Substitutions in a nanobody against a biotin/lipoyl-containing protein from 16SrIV

Target sequence: MKKIEELRFTEEEGTIINCNFKVGDKVQEGEIIFVVETDKINAEITSPKTGVIKELFFKEQDIVKNSDLLALIE

Starting nanobody (both chains are numbered sequentially): QVQLQESGGGLVQAGGSLRLSCAASEHTSDIKSMGWFRQAPGKEREFVAAIEWRDGTTYYADSVKGRFTISRDNAKRTQYLQMSSLKPEDTAVYYCAASRYSRVVDRAEFYHYWGQGTQVTVSS

The predicted pose of the binder on its target:
Amino acid sequence: MKKIEELRFTEEEGTIINCNFKVGDKVQEGEIIFVVETDKINAEITSPKTGVIKELFFKEQDIVKNSDLLALIE
Amino acid sequence: QVQLQESGGGLVQAGGSLRLSCAASEHTSDIKSMGWFRQAPGKEREFVAAIEWRDGTTYYADSVKGRFTISRDNAKRTQYLQMSSLKPEDTAVYYCAASRYSRVVDRAEFYHYWGQGTQVTVSS
Repeated sequence: MKKIEELRFTEEEGTIINCNFKVGDKVQEGEIIFVVETDKINAEITSPKTGVIKELFFKEQDIVKNSDLLALIE
Repeated sequence: QVQLQESGGGLVQAGGSLRLSCAASEHTSDIKSMGWFRQAPGKEREFVAAIEWRDGTTYYADSVKGRFTISRDNAKRTQYLQMSSLKPEDTAVYYCAASRYSRVVDRAEFYHYWGQGTQVTVSS
């Protein structure tokens, strides 16, 4: 049974400084999909499972906030 | 709360043109993309076109490519849909939509703000 997993930003706020994936790309569990620069650290946002990127909702240089939906992985 | 107001709809003969406009009622940095959906009688609401606000990248449904052009005026928080070579099949209520997502998605469930719609009628 296919299950869509939501990938959400969990820090307060940050700027996406890297995303090298596109919709349709395959990803492995633990693979870094976004790097987000925050005031304190660069947060690495990893895929929660092996699958296919079904949606990407933000791109490099976007400011993202807590709970923003970044991607859907199927 | 953001409200979207469409204008520019009306009656036009096939082969004609119309320009739709949609302005936000207040300024907000949360709107990162905008677009248009349409709904004809007896049909589901369907994607027409959208634009990513920061970069100006545009997306179109296959049925309107080459005939419709979406654009925006950042200073006015207004998007425009120039519709040319109109066909009777383009007859619908056109809805302005806006999203907090910077990447355009062609499914209505990912749009967070909606206008009330404007009727476009194309006669043969």

The structures and effects described here are computed predictions, plausible but untested by experiment.

Step 1. With D55T, Y101W and R107I, predicted binding is much weaker. In the starting nanobody, Asp55 and Arg107 form salt bridges with the target's Lys59 and Glu55, while Tyr101 rests against its Phe57, Phe58 and Leu69. The variant has no reliable pose, and lost charge pairing or tryptophan's bulk could be responsible.

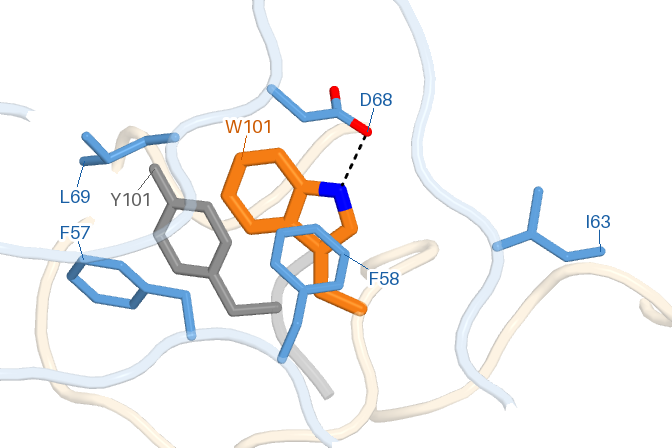
Y101W near Phe57, Phe58 and Leu69, with the old side chain gray, the new one orange and target residues blue. Each close-up shows one of several predicted models, with close polar atoms joined by dashes; the discussion ignores those that don't recur across predictions.

Step 2. K32R, E52D and F110E weaken predicted binding. The binder's Lys32 and Phe110 lie against the target's Phe58 and Phe57, and its Glu52 pairs with Lys59. The new arrangement is uncertain, but aspartate has less reach, and glutamate is a poor substitute for a ring beside Phe57.

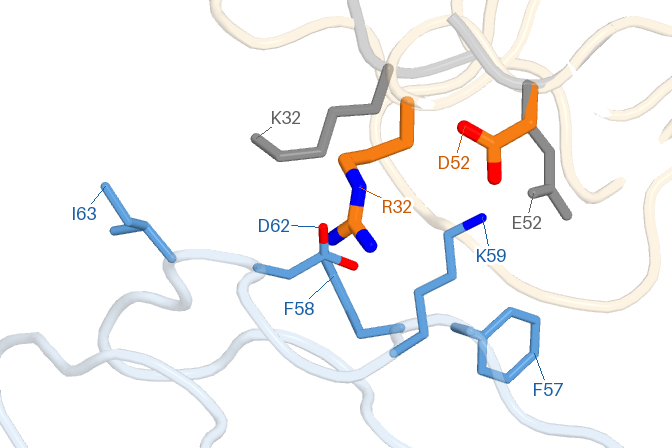
K32R and E52D, overlaid on the earlier pose, near target Phe58 and Lys59.

Step 3. Y101W and S102G make predicted binding far weaker, leaving no dependable pose. The binder's Ser102, in the CDR3 loop, hydrogen bonds backbone to backbone with the target's Phe57 and also bonds to Asp62. Glycine removes the hydroxyl and may loosen the loop just where tryptophan adds bulk.

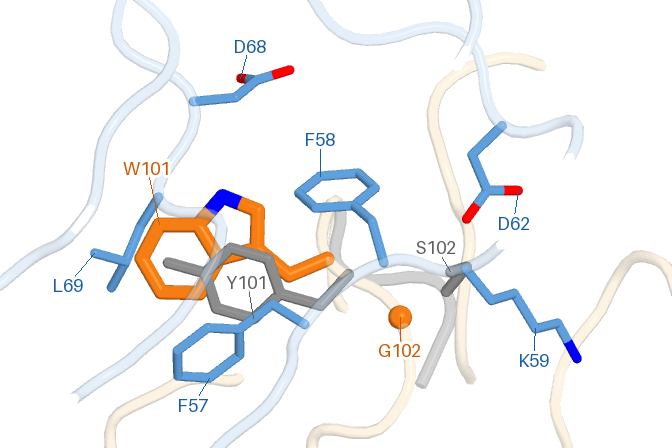
Y101W and S102G, overlaid on the earlier pose, near target Phe57, Phe58 and Asp62.

Step 4. Predicted binding falls sharply with E52L, R107Y and F110L. The model cannot place this variant with confidence. Neutral replacements cannot keep the salt bridges to the target's Lys59 and Glu55, and leucine offers Phe57 no aromatic face.

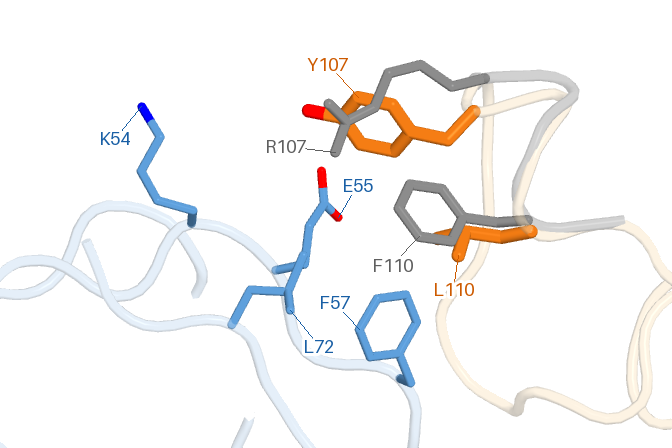
F110L and R107Y, overlaid on the earlier pose, near target Glu55 and Phe57.

Step 5. S102G with R107S gives weaker predicted binding. Both shorten side chains that hold target acids, Asp62 and Glu55 respectively. Those losses may explain the result, though no trustworthy pose confirms it.

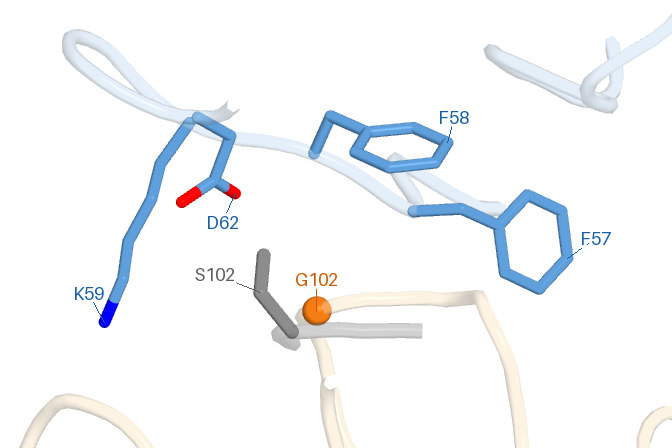
S102G beside target Phe57 and Asp62.

Step 6. After D55W, S102D and F110L, predicted binding is weaker and the pose unresolved. Tryptophan removes a counter-charge for the target's Lys59, aspartate brings an acid toward Asp62, and leucine replaces a ring beside Phe57. Their effects cannot be separated.

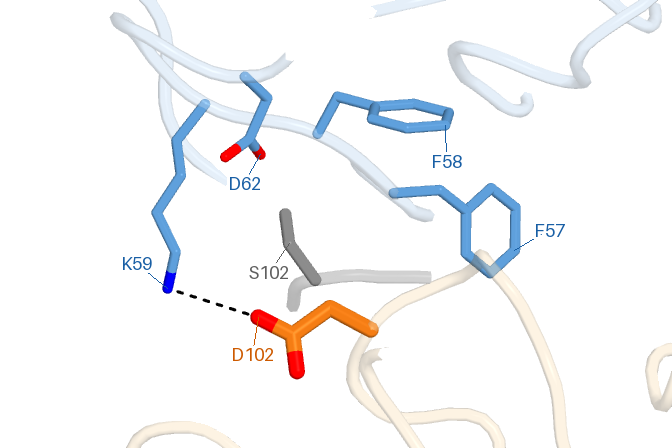
S102D with target Phe57, Lys59 and Asp62.

Step 7. K32F, D55T and R103Y also lower predicted binding. The binder's Arg103 lies along target residues Leu56 to Phe58 and hydrogen bonds to the backbone of Phe57 and Phe58. Where the new rings sit is unclear; they may fit less easily than flexible chains, and threonine again removes a charge facing Lys59.

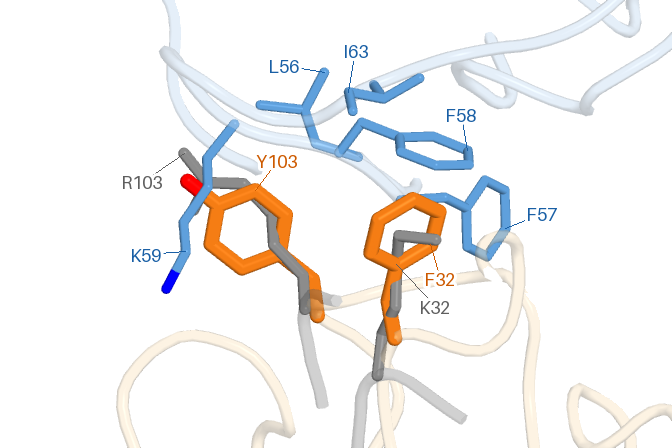
R103Y and K32F near target Leu56, Phe57 and Phe58.

Step 8. The pair S102E and R107H weakens predicted binding. No pose is convincing, but glutamate could crowd and repel the target's Asp62, and histidine, short and mostly neutral, is unlikely to reproduce arginine's salt bridge with Glu55.

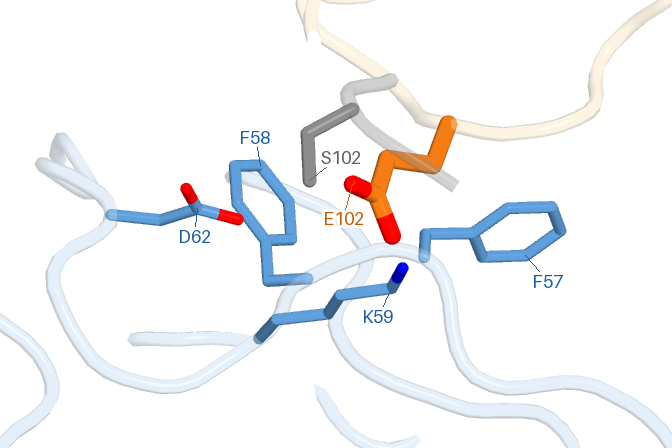
S102E near target Phe57 and Asp62.

Step 9. Y101H and V105F leave predicted binding much weaker. The binder's Tyr101 and Val105 both touch the target's Phe57. The variant's contacts are unknown, but the smaller, more polar histidine may cover this hydrophobic patch poorly, and phenylalanine may crowd it.

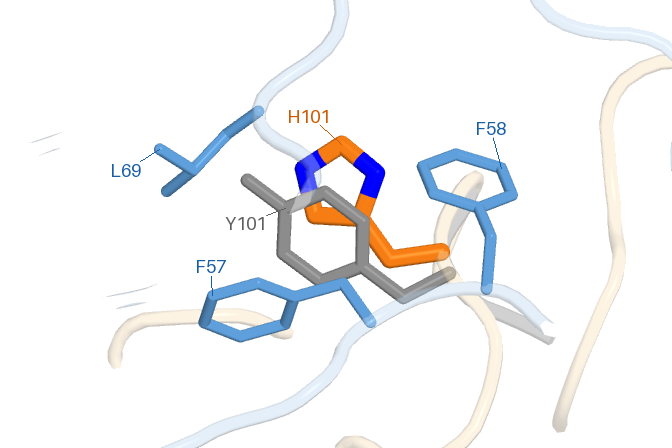
Y101H, overlaid on the earlier pose, near target Phe57, Phe58 and Leu69.

Step 10. For R54Q and R107Y, predicted binding is weaker, without a reliable pose. The binder's Arg54, in CDR2, bonds to the target backbone at Glu60 and Gln61 and forms a salt bridge with Asp62, though it sits near the like-charged Lys59. Giving up both arginines probably costs more against this acidic surface than relieving that repulsion gains.

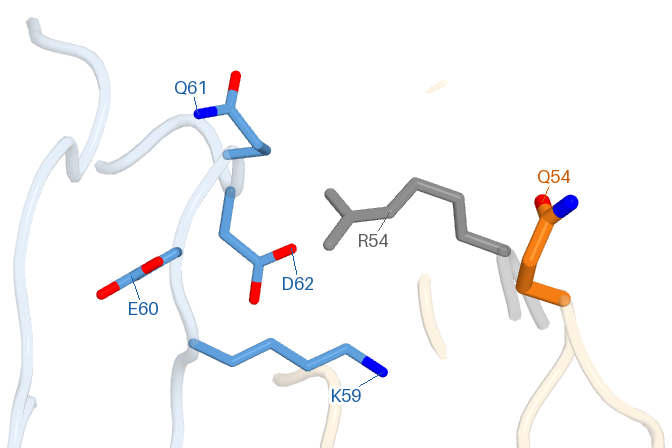
R54Q beside target Lys59, Glu60, Gln61 and Asp62.

Step 11. S102D and V105I leave predicted binding about the same. The binder's Asp102 keeps the backbone bond to the target's Phe57 and rests against it, but faces Asp62 with a like charge; Ile105 makes no lasting contact. The pose shifts, so the binder's Glu52 loses Lys59 and Arg54 loses its backbone bonds, while Tyr101 gains a bond to the Leu69 backbone and Phe110 reaches Leu69. Gains seem to offset losses, and the starting nanobody remains the best design so far.

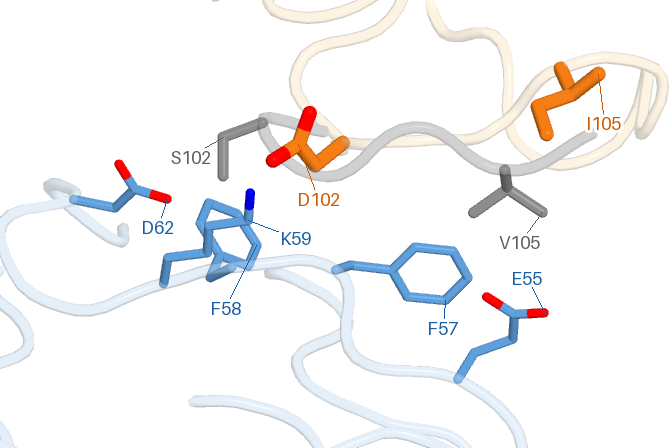
S102D and V105I with target Glu55, Phe57 and Asp62.

Step 12. Combining D55F with S102D weakens predicted binding and leaves the pose uncertain. Since Asp102 is tolerated in step 11, suspicion falls on losing Asp55's salt bridge to the target's Lys59, although that step also has Ile105.

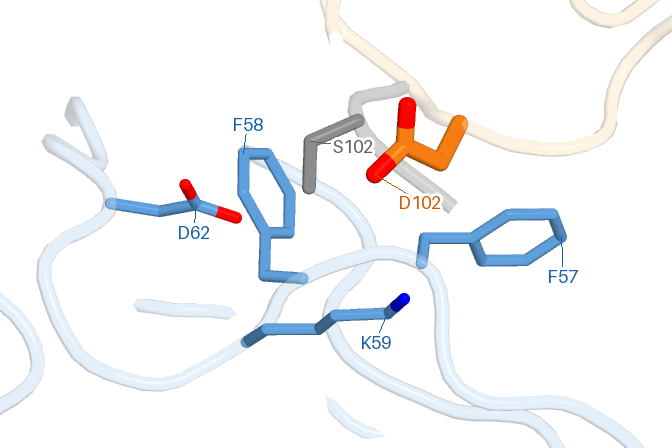
S102D among target Phe57, Phe58, Lys59 and Asp62.

Step 13. R100L, S102M and V105R bring a large drop in predicted binding. The binder's Arg100 only grazes the target's Phe58. Methionine cannot replace serine's hydroxyl beside Asp62, and arginine replaces a small hydrophobic neighbor of Phe57, but without a credible pose the cause stays open.

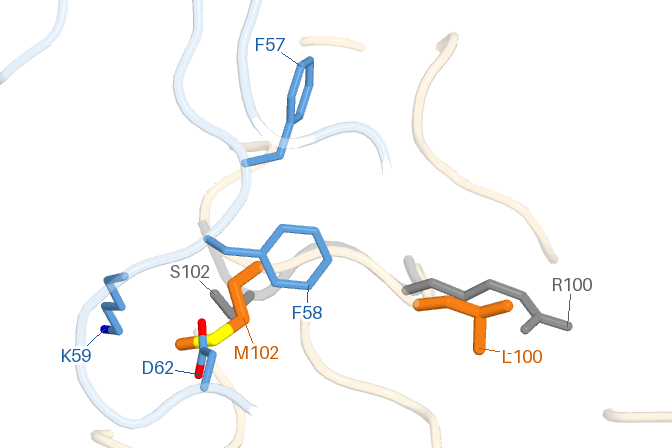
S102M and R100L, overlaid on the earlier pose, near target Phe58 and Asp62.

Step 14. Predicted binding is far weaker with S102D, R107L and F110N. The variant finds no clear placement. It removes the salt bridge partner of the target's Glu55, adds an acid near Asp62 and swaps a ring beside Phe57 for a small amide, possibly too much to lose together.

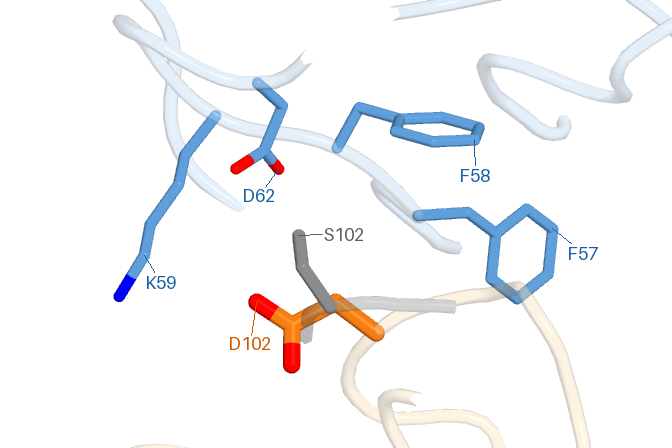
S102D close to target Phe57 and Asp62.

Step 15. Y101R and F110Y weaken predicted binding greatly, and the pose is undetermined. Position 110 stays aromatic, so the likelier cause is a charge replacing Tyr101 against the target's hydrophobic Phe57, Phe58 and Leu69.

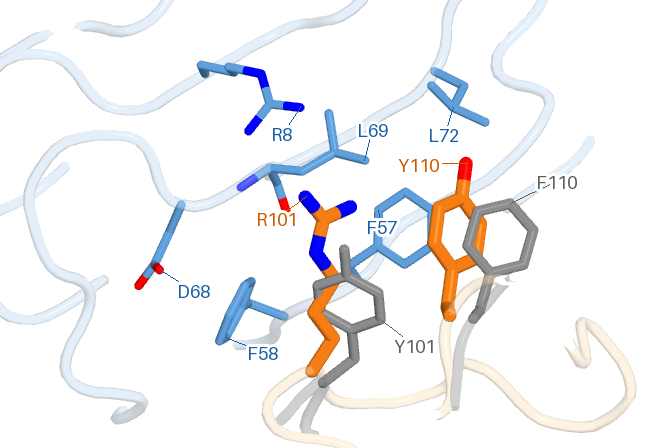
Y101R and F110Y, overlaid on the earlier pose, near target Phe57, Phe58 and Leu69.

Step 16. With R103V, V105R and F110Y, predicted binding is stronger. The binder's Val103 keeps the backbone bond to the target's Phe57 and nestles against Phe57, Phe58 and Lys59, giving up Leu56 and the bond to Phe58. Tyr110 touches Glu55 as well as Phe57, while Arg105 has no stable partner. Arg54 loses its close approach to Lys59 and its bond to the Gln61 backbone. Better packing and less repulsion may contribute, though no substitution is isolated. All three are carried forward in the best design so far.

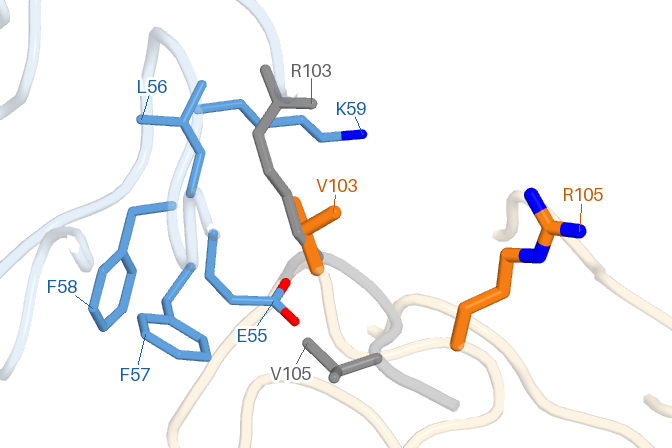
R103V and V105R along target residues Glu55 to Lys59.

Step 17. Adding R54L, Y101K and Y110V makes predicted binding much weaker. The resulting pose is unreliable. Leucine cannot supply Arg54's polar bonds to the target's Glu60, Gln61 and Asp62, and both tyrosine rings beside Phe57 disappear, so both CDR2 and CDR3 probably lose their grip.

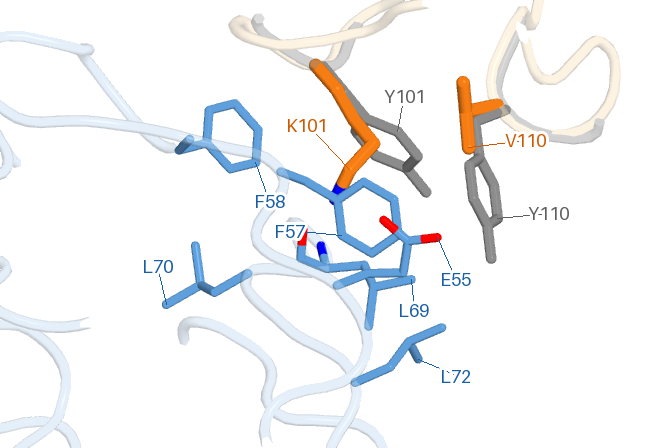
Y101K and Y110V, overlaid on the earlier pose, near target Glu55, Phe57 and Leu69.

Step 18. K32D, Y101L and S102H cut predicted binding sharply, with no settled pose. In the best design so far, Lys32 touches the target's Phe58 and bonds to the Ile63 backbone, which a short acid is unlikely to match. Leucine may lack Tyr101's reach, and histidine may crowd Ser102's place by Asp62.

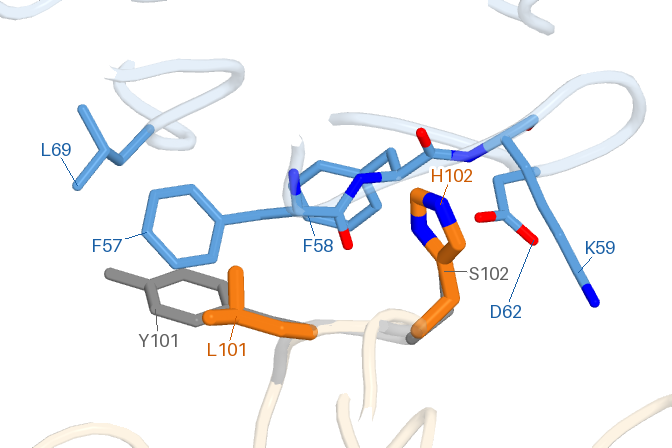
Y101L and S102H, overlaid on the earlier pose, near target Phe57, Asp62 and Leu69.

Step 19. R107L and A108E make predicted binding much stronger, and both are kept. The binder's Leu107 lies against the target's Glu55, and Arg105 takes over the salt bridge. Ser102 gains contact with Phe58 and loses one bond to Phe57, retaining the backbone-to-backbone one. This handover may explain why R107L fares differently than in step 14, which lacks Arg105 and carries other substitutions. Glu108 makes no steady target contact, so the contacts do not explain its role.

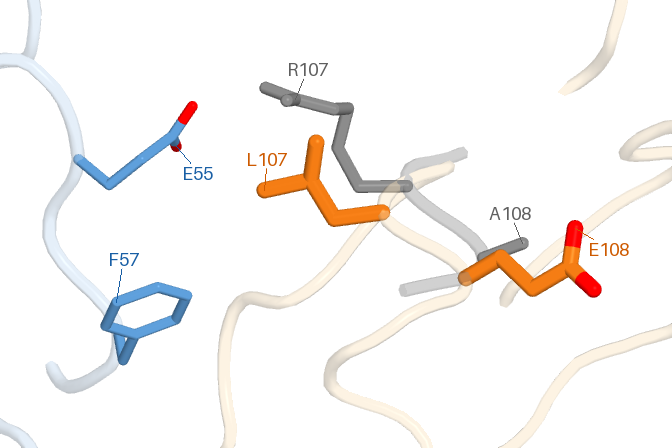
R107L and A108E with target Glu55 and Phe57.

The best design overall carries R103V, V105R, R107L, A108E and F110Y. Its interface is modelled with confidence, and its predicted binding is much stronger than at the start.

Final sequence: QVQLQESGGGLVQAGGSLRLSCAASEHTSDIKSMGWFRQAPGKEREFVAAIEWRDGTTYYADSVKGRFTISRDNAKRTQYLQMSSLKPEDTAVYYCAASRYSVVRDLEEYYHYWGQGTQVTVSS

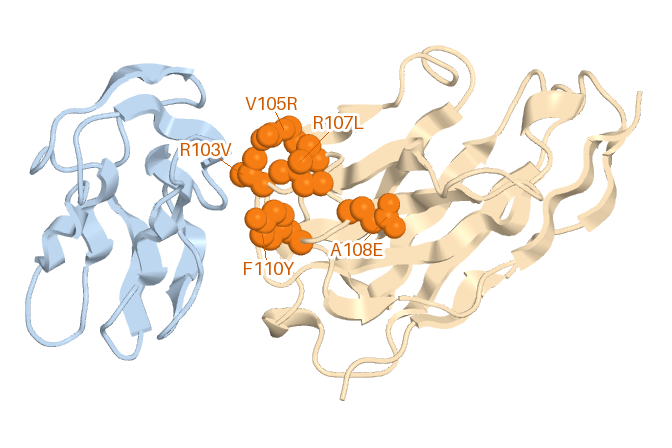
The final complex, with the target pale blue, the binder pale orange and side chains that differ from the start as orange spheres.

The predictions favor a binder that covers the target's Phe57, Phe58 and Leu69 and bonds to the Phe57 backbone. In CDR3, that means tyrosine at 101, an aromatic ring at 110, a small polar residue such as serine at 102 and a compact valine at 103, with Lys32 from CDR1 alongside Phe58. Around this core they favor complementary charges: Glu52 and Asp55 for the target's Lys59, Arg54 for Asp62, and an arginine for Glu55, best supplied from 105 with Leu107 and Glu108 present.

They disfavor replacing Tyr101, since every variant that does so has much weaker predicted binding. Also best avoided are nonaromatic residues at 110, long or bulky ones at 102, loss of the CDR2 charges and leaving Glu55 without a positive partner. Every step combines substitutions, so these preferences for individual positions remain inferences.